Q: The target is an AraC family ligand binding domain-containing protein from Pseudomonadota.

Its sequence: MPRYPYERVEDPDLARCPVVGLEVDSTGHRSDWHCHRRAQLLYMAAGSVTLYFAERICQLTPLQAAWLPAGVPHRTVLHGRFAYRSLYFEPSAFAELPDSVQVLEVGPLMRELILRMTGWAADLQLEGPHLTLLRALFDELASAPAHAASLPVPPDARALEVA

The starting minibinder: SEEEWLKFYEEFLEALKNYLEEQYKDVDKEELKKAFEEFAKKGEKDLLKKLKEGEFGDSKKAVFEWLVEKGFDYFNEAFQR

A: Every structure and outcome here is a prediction, and none comes from measurement.

Q: What does Ala15→Met do in the binder's first helix?

A: It ranks worse than the starting design, which remains the parent. Ala15 rests against target Leu151 and Pro152, whereas methionine keeps only Pro152. Despite some gains elsewhere, binder Leu16 also loses Leu151, and binder Lys60 loses its salt bridge to target Asp156.

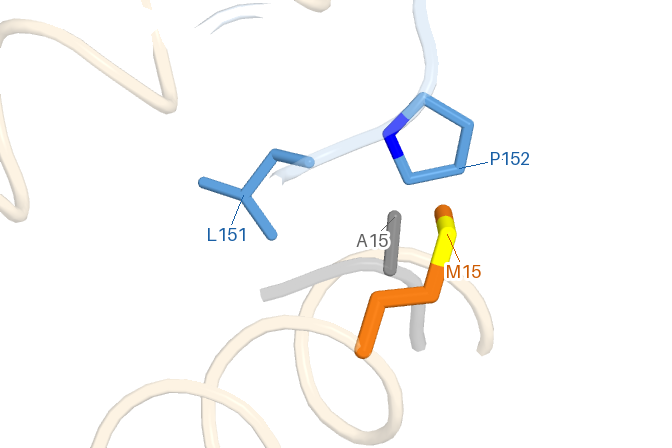
Ala15→Met beside Leu151 and Pro152, with the old side chain gray, the new one orange and target residues blue. Here and below, any dashes link polar atoms that lie close in one sampled model; only those that persist from model to model count as bonds in the text.

Q: What about Phe12→Gln + Glu65→Ala, in the first and third helices?

A: The pair is predicted to be strongly deleterious. Ala65 gives up glutamate's salt bridge to target Arg75 and its packing against Tyr52. Gln12 reaches target Pro154, but binder Ala15 and Leu16 lose their contacts with that loop. The missing salt bridge is a plausible cause, though this trial cannot separate the mutations.

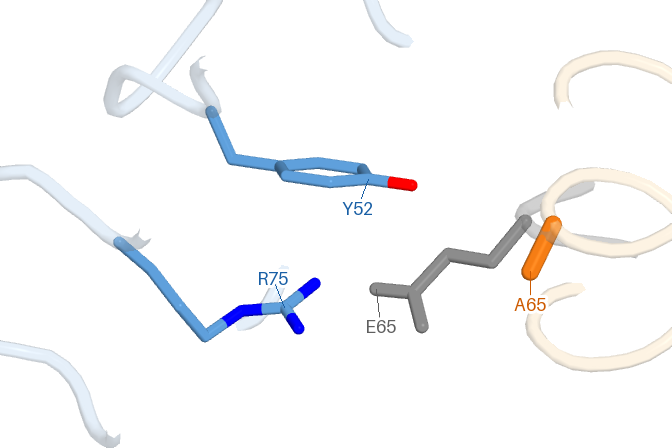
Glu65→Ala with target Tyr52 and Arg75.

Q: How does Glu22→Asp fare in the first helix?

A: It ranks worse. Glu22 lies against target Ala149, while the shorter aspartate only grazes Ala149 and His147. The binder shifts, and its Ala15 and Leu16 come away from target Leu151. With the charge unchanged, reach seems to be what matters.

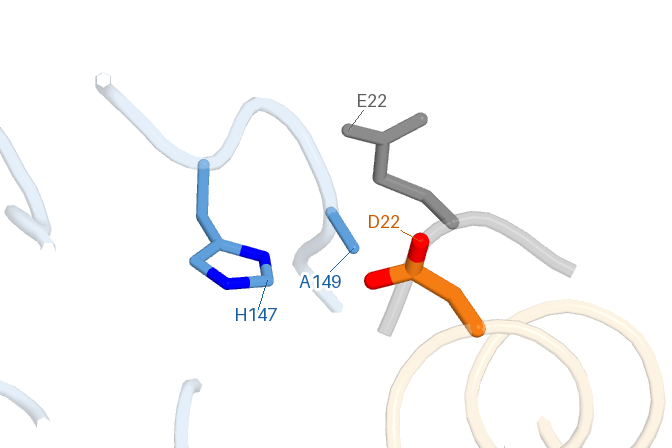
Glu22→Asp with target His147 and Ala149.

Q: And Lys61→Asn, in the third helix?

A: That is predicted to be neutral, so the parent stays. Asparagine removes a positive charge near target Arg75, keeps contact with Ala159 and hydrogen-bonds to the Ala157 backbone. Binder Gln23, however, loses its hydrogen bond to target Gln64, which may offset the gains.

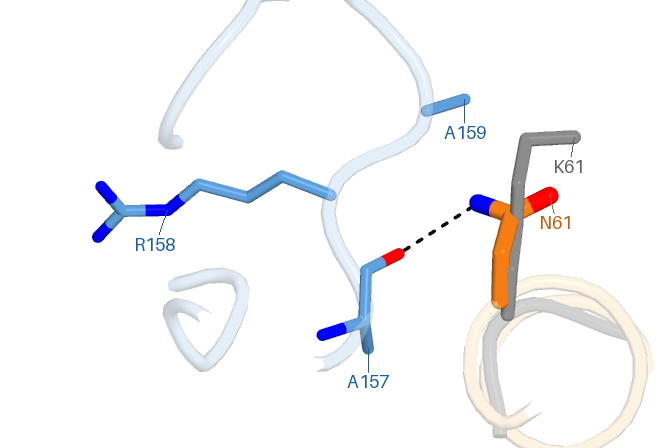
Lys61→Asn with target Ala157, Arg158 and Ala159.

Q: What happens next door with Lys60→Val?

A: The design ranks far worse. Lys60 lies against target Asp156 and forms a salt bridge that short, uncharged valine cannot make. The variant cannot be placed reliably on the target, so its contacts are unknown, but that charge pair may help anchor the binder.

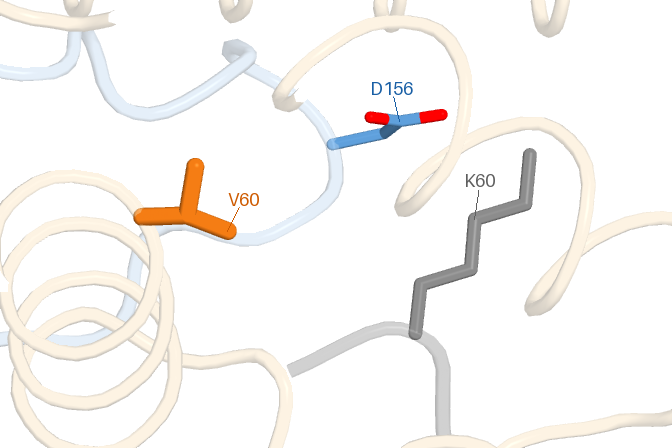
Lys60→Val near target Asp156, with the variant superimposed on the parent's pose.

Q: What comes of Glu22→Met + Glu69→Gln?

A: Together they rank about level with the parent and are not kept. Met22 preserves the contact with target Ala149, consistent with length mattering more than charge there. In the third helix, Glu69 hydrogen-bonds to target Thr50, Tyr52 and His79, while glutamine retains only His79. Either both changes are tolerated or their effects cancel.

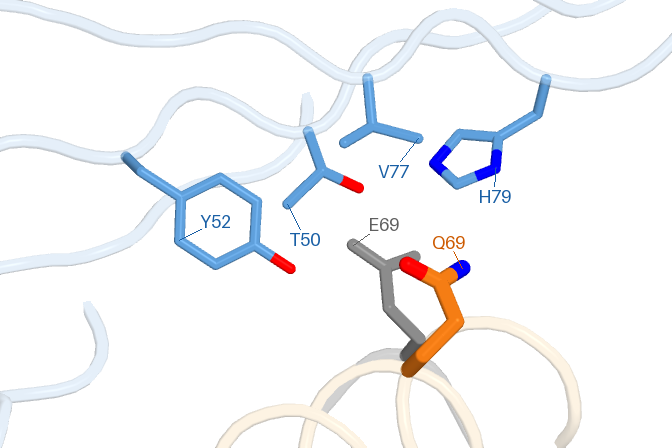
Glu69→Gln with target Thr50, Tyr52, Val77 and His79.

Q: How about Lys61→Glu + Trp66→Tyr, both in the third helix?

A: This pair is predicted to be beneficial and becomes the parent. Glu61 still touches target Ala159 but no longer sets a positive charge near Arg75. Neither aromatic residue at binder position 66 makes lasting contact with the target. Relief of repulsion is plausible, yet asparagine removed the same charge without benefit, and neither mutation can take the credit alone.

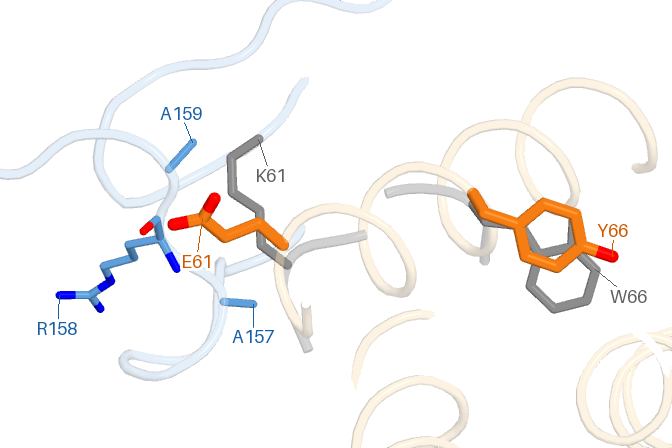
Lys61→Glu + Trp66→Tyr with target Ala157, Arg158 and Ala159.

Q: Further along that helix, what does Asn76→Leu do?

A: It ranks better and is carried forward. Both side chains only brush target Ser48, Gln59 and Thr61, so the contacts do not explain the gain. Leucine generally favors a helix more than asparagine does, which might contribute.

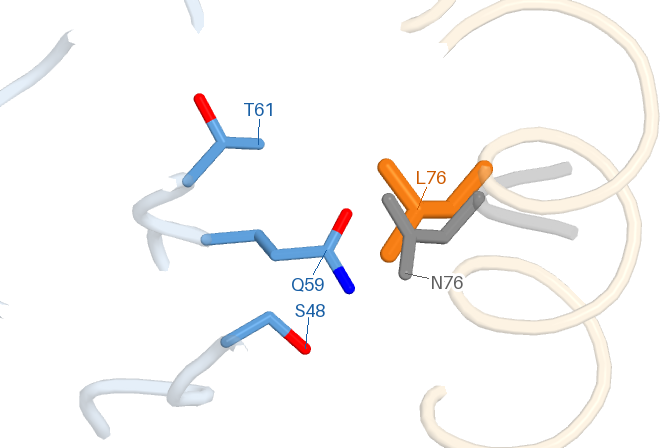
Asn76→Leu with target Ser48, Gln59 and Thr61.

Q: What is the effect of Glu61→Asp + Glu65→Asp?

A: It is predicted to be deleterious. In this parent, Glu65 forms salt bridges with target Arg30 and Arg75 and leans on Tyr52, whereas aspartate keeps only Arg75. Binder residue 61 trades target Ala159 for Ala157. The charges are preserved, so lost reach at one or both positions is the likely cost.

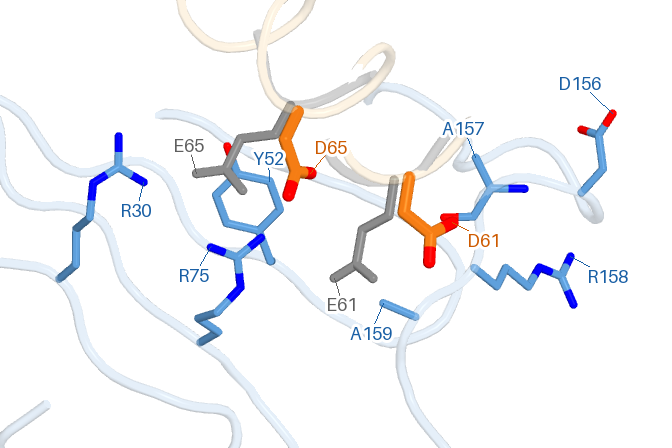
Glu61→Asp + Glu65→Asp with target Arg30, Tyr52, Arg75 and the loop from Asp156 to Ala159.

Q: And Ala62→Lys, also in the third helix?

A: The ranking is essentially unchanged, and alanine stays. Neither residue engages the target steadily, so the added charge apparently has little to act on.

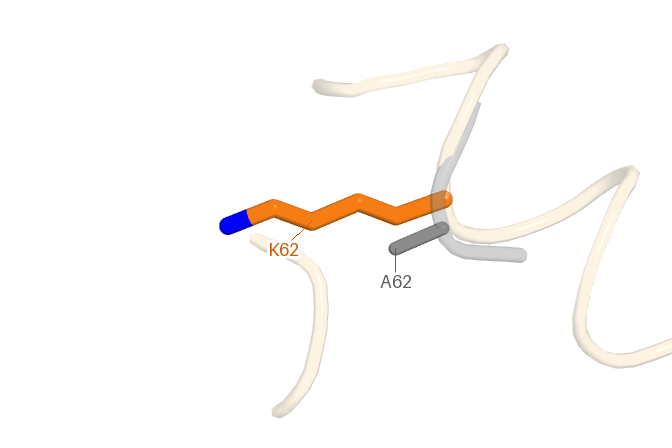
Ala62→Lys, with no target residue near enough to show.

Q: How does Glu61→Ala + Phe72→Glu turn out?

A: It ranks far worse. From the third helix, Phe72 covers target Thr50, Ile57, Gln59 and Leu151. Glutamate instead hydrogen-bonds to Thr50 and Tyr52 and touches His79, leaving the rest of that patch. Binder residue 61 moves from target Ala159 to Ala157. The new polar bonds probably cannot replace the ring's hydrophobic packing, although Ala61 may share the blame.

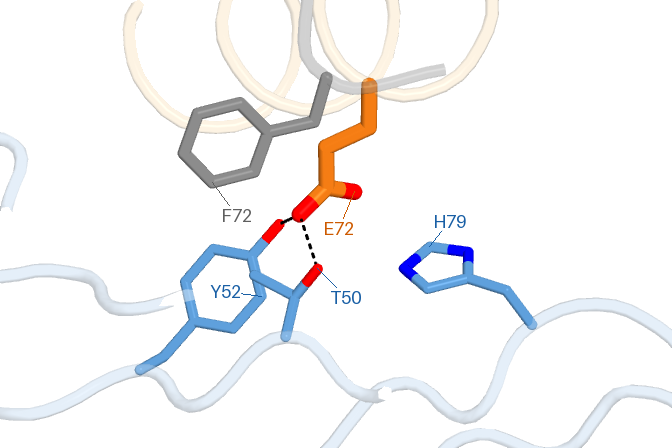
Phe72→Glu with target Thr50, Tyr52 and His79, the parent superimposed on the variant's pose.

Q: What does Glu65→Val do by itself?

A: It is predicted to be strongly deleterious. Valine still meets target Tyr52, but the salt bridges to Arg30 and Arg75 disappear, as does the hydrogen bond from binder Glu69 to target His79. This suggests that packing alone is insufficient here and that the arginines call for an acidic partner.

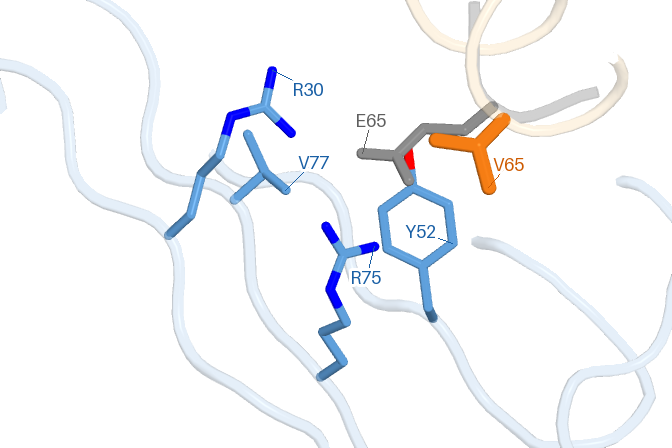
Glu65→Val with target Arg30, Tyr52, Arg75 and Val77.

Q: Back in the first helix, what about Leu16→Ala?

A: That ranks worse. Leu16 sits against target Leu151, which alanine scarcely reaches. The loss of that hydrophobic contact probably accounts for the drop.

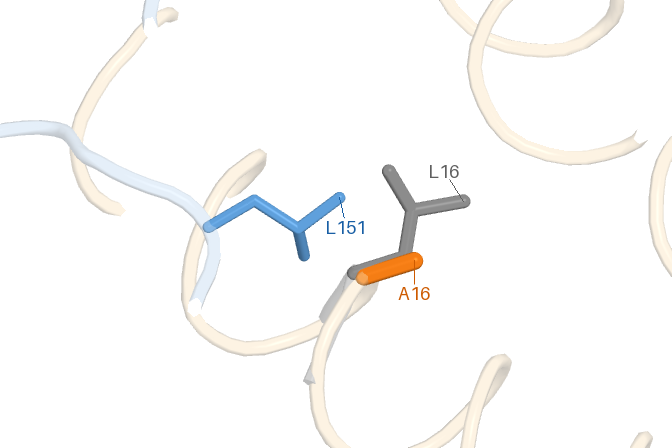
Leu16→Ala with target Leu151.

Q: And Leu16→Ile + Phe72→Leu?

A: The combination is predicted to be deleterious. Ile16 only skims target Leu151, and Leu72 keeps just Gln59 from the ring's patch. Binder Phe64 loses Leu151 as well. Both replacements are hydrophobic, so shape and size appear to matter, though their separate effects are unknown.

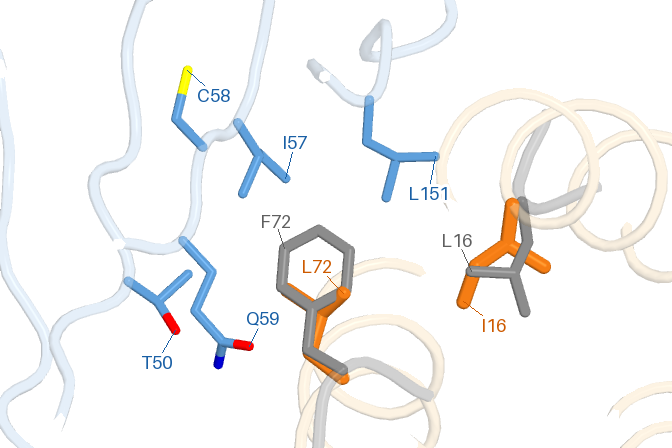
Leu16→Ile + Phe72→Leu with target Thr50, Ile57, Cys58, Gln59 and Leu151.

Q: What happens with Ala15→Leu?

A: It ranks better and becomes the parent. By now Ala15 contacts only target Pro152, while leucine spans Leu151, Pro152 and Pro154, although binder Phe8 lets go of Pro154. Methionine ranked worse here in an earlier parent, so the gain likely reflects how leucine's branched shape fits this nonpolar loop more than bulk alone.

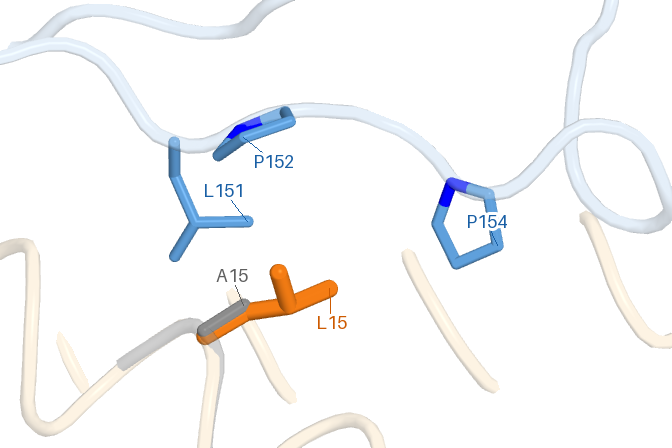
Ala15→Leu with target Leu151, Pro152 and Pro154.

Q: How does Phe72→Met compare?

A: It ranks worse, so phenylalanine stays. Methionine makes only glancing contact with target Thr50, Ile57, Gln59 and Leu151, and binder Glu69 loses its hydrogen bonds to Thr50 and Tyr52 while gaining a salt bridge to target Arg30. The broad, rigid ring seems to fill this patch better than a flexible chain.

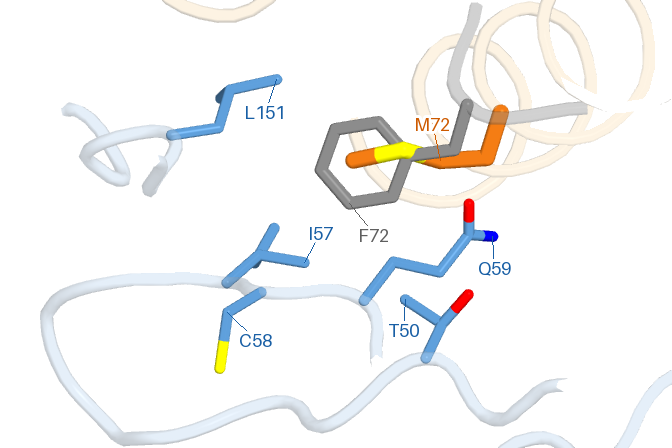
Phe72→Met with target Thr50, Ile57, Cys58, Gln59 and Leu151.

Q: Which design is best overall?

A: The one carrying Ala15→Leu + Lys61→Glu + Trp66→Tyr + Asn76→Leu. It ranks far better than the start, and its interface is predicted with confidence.

Its sequence: SEEEWLKFYEEFLELLKNYLEEQYKDVDKEELKKAFEEFAKKGEKDLLKKLKEGEFGDSKEAVFEYLVEKGFDYFLEAFQR

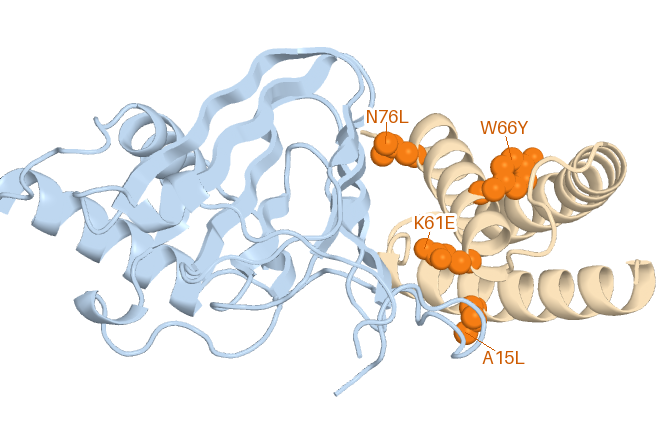
The final complex, with the target pale blue, the binder pale orange and the side chains that differ from the start as orange spheres.

Q: What does this target want from a binder?

A: The predictions favor close hydrophobic packing around target Leu151 and Ile57. The binder's first helix lays Leu15 and Tyr19 along the Leu151 loop, with leucine also preferred at 16. Its third helix bridges that loop and the strands through Phe64, Val68 and Phe72. Tyr19, Phe64 and Val68 are never varied, so their roles rest on contacts alone.

Around this core, the predictions favor long, complementary charged side chains: binder Lys60 for target Asp156, and binder Glu65 for target Arg30 and Arg75. Binder Glu69 hydrogen-bonds to the strands, though glutamine is tolerated alongside Met22. Glu61 with Tyr66 is favored as a pair, and Leu76 helps with little contact.

The changes to avoid, on these predictions, are removing the charge at binder position 60 or 65, shortening 16 or 22, putting methionine at 15, and giving up the aromatic ring at 72.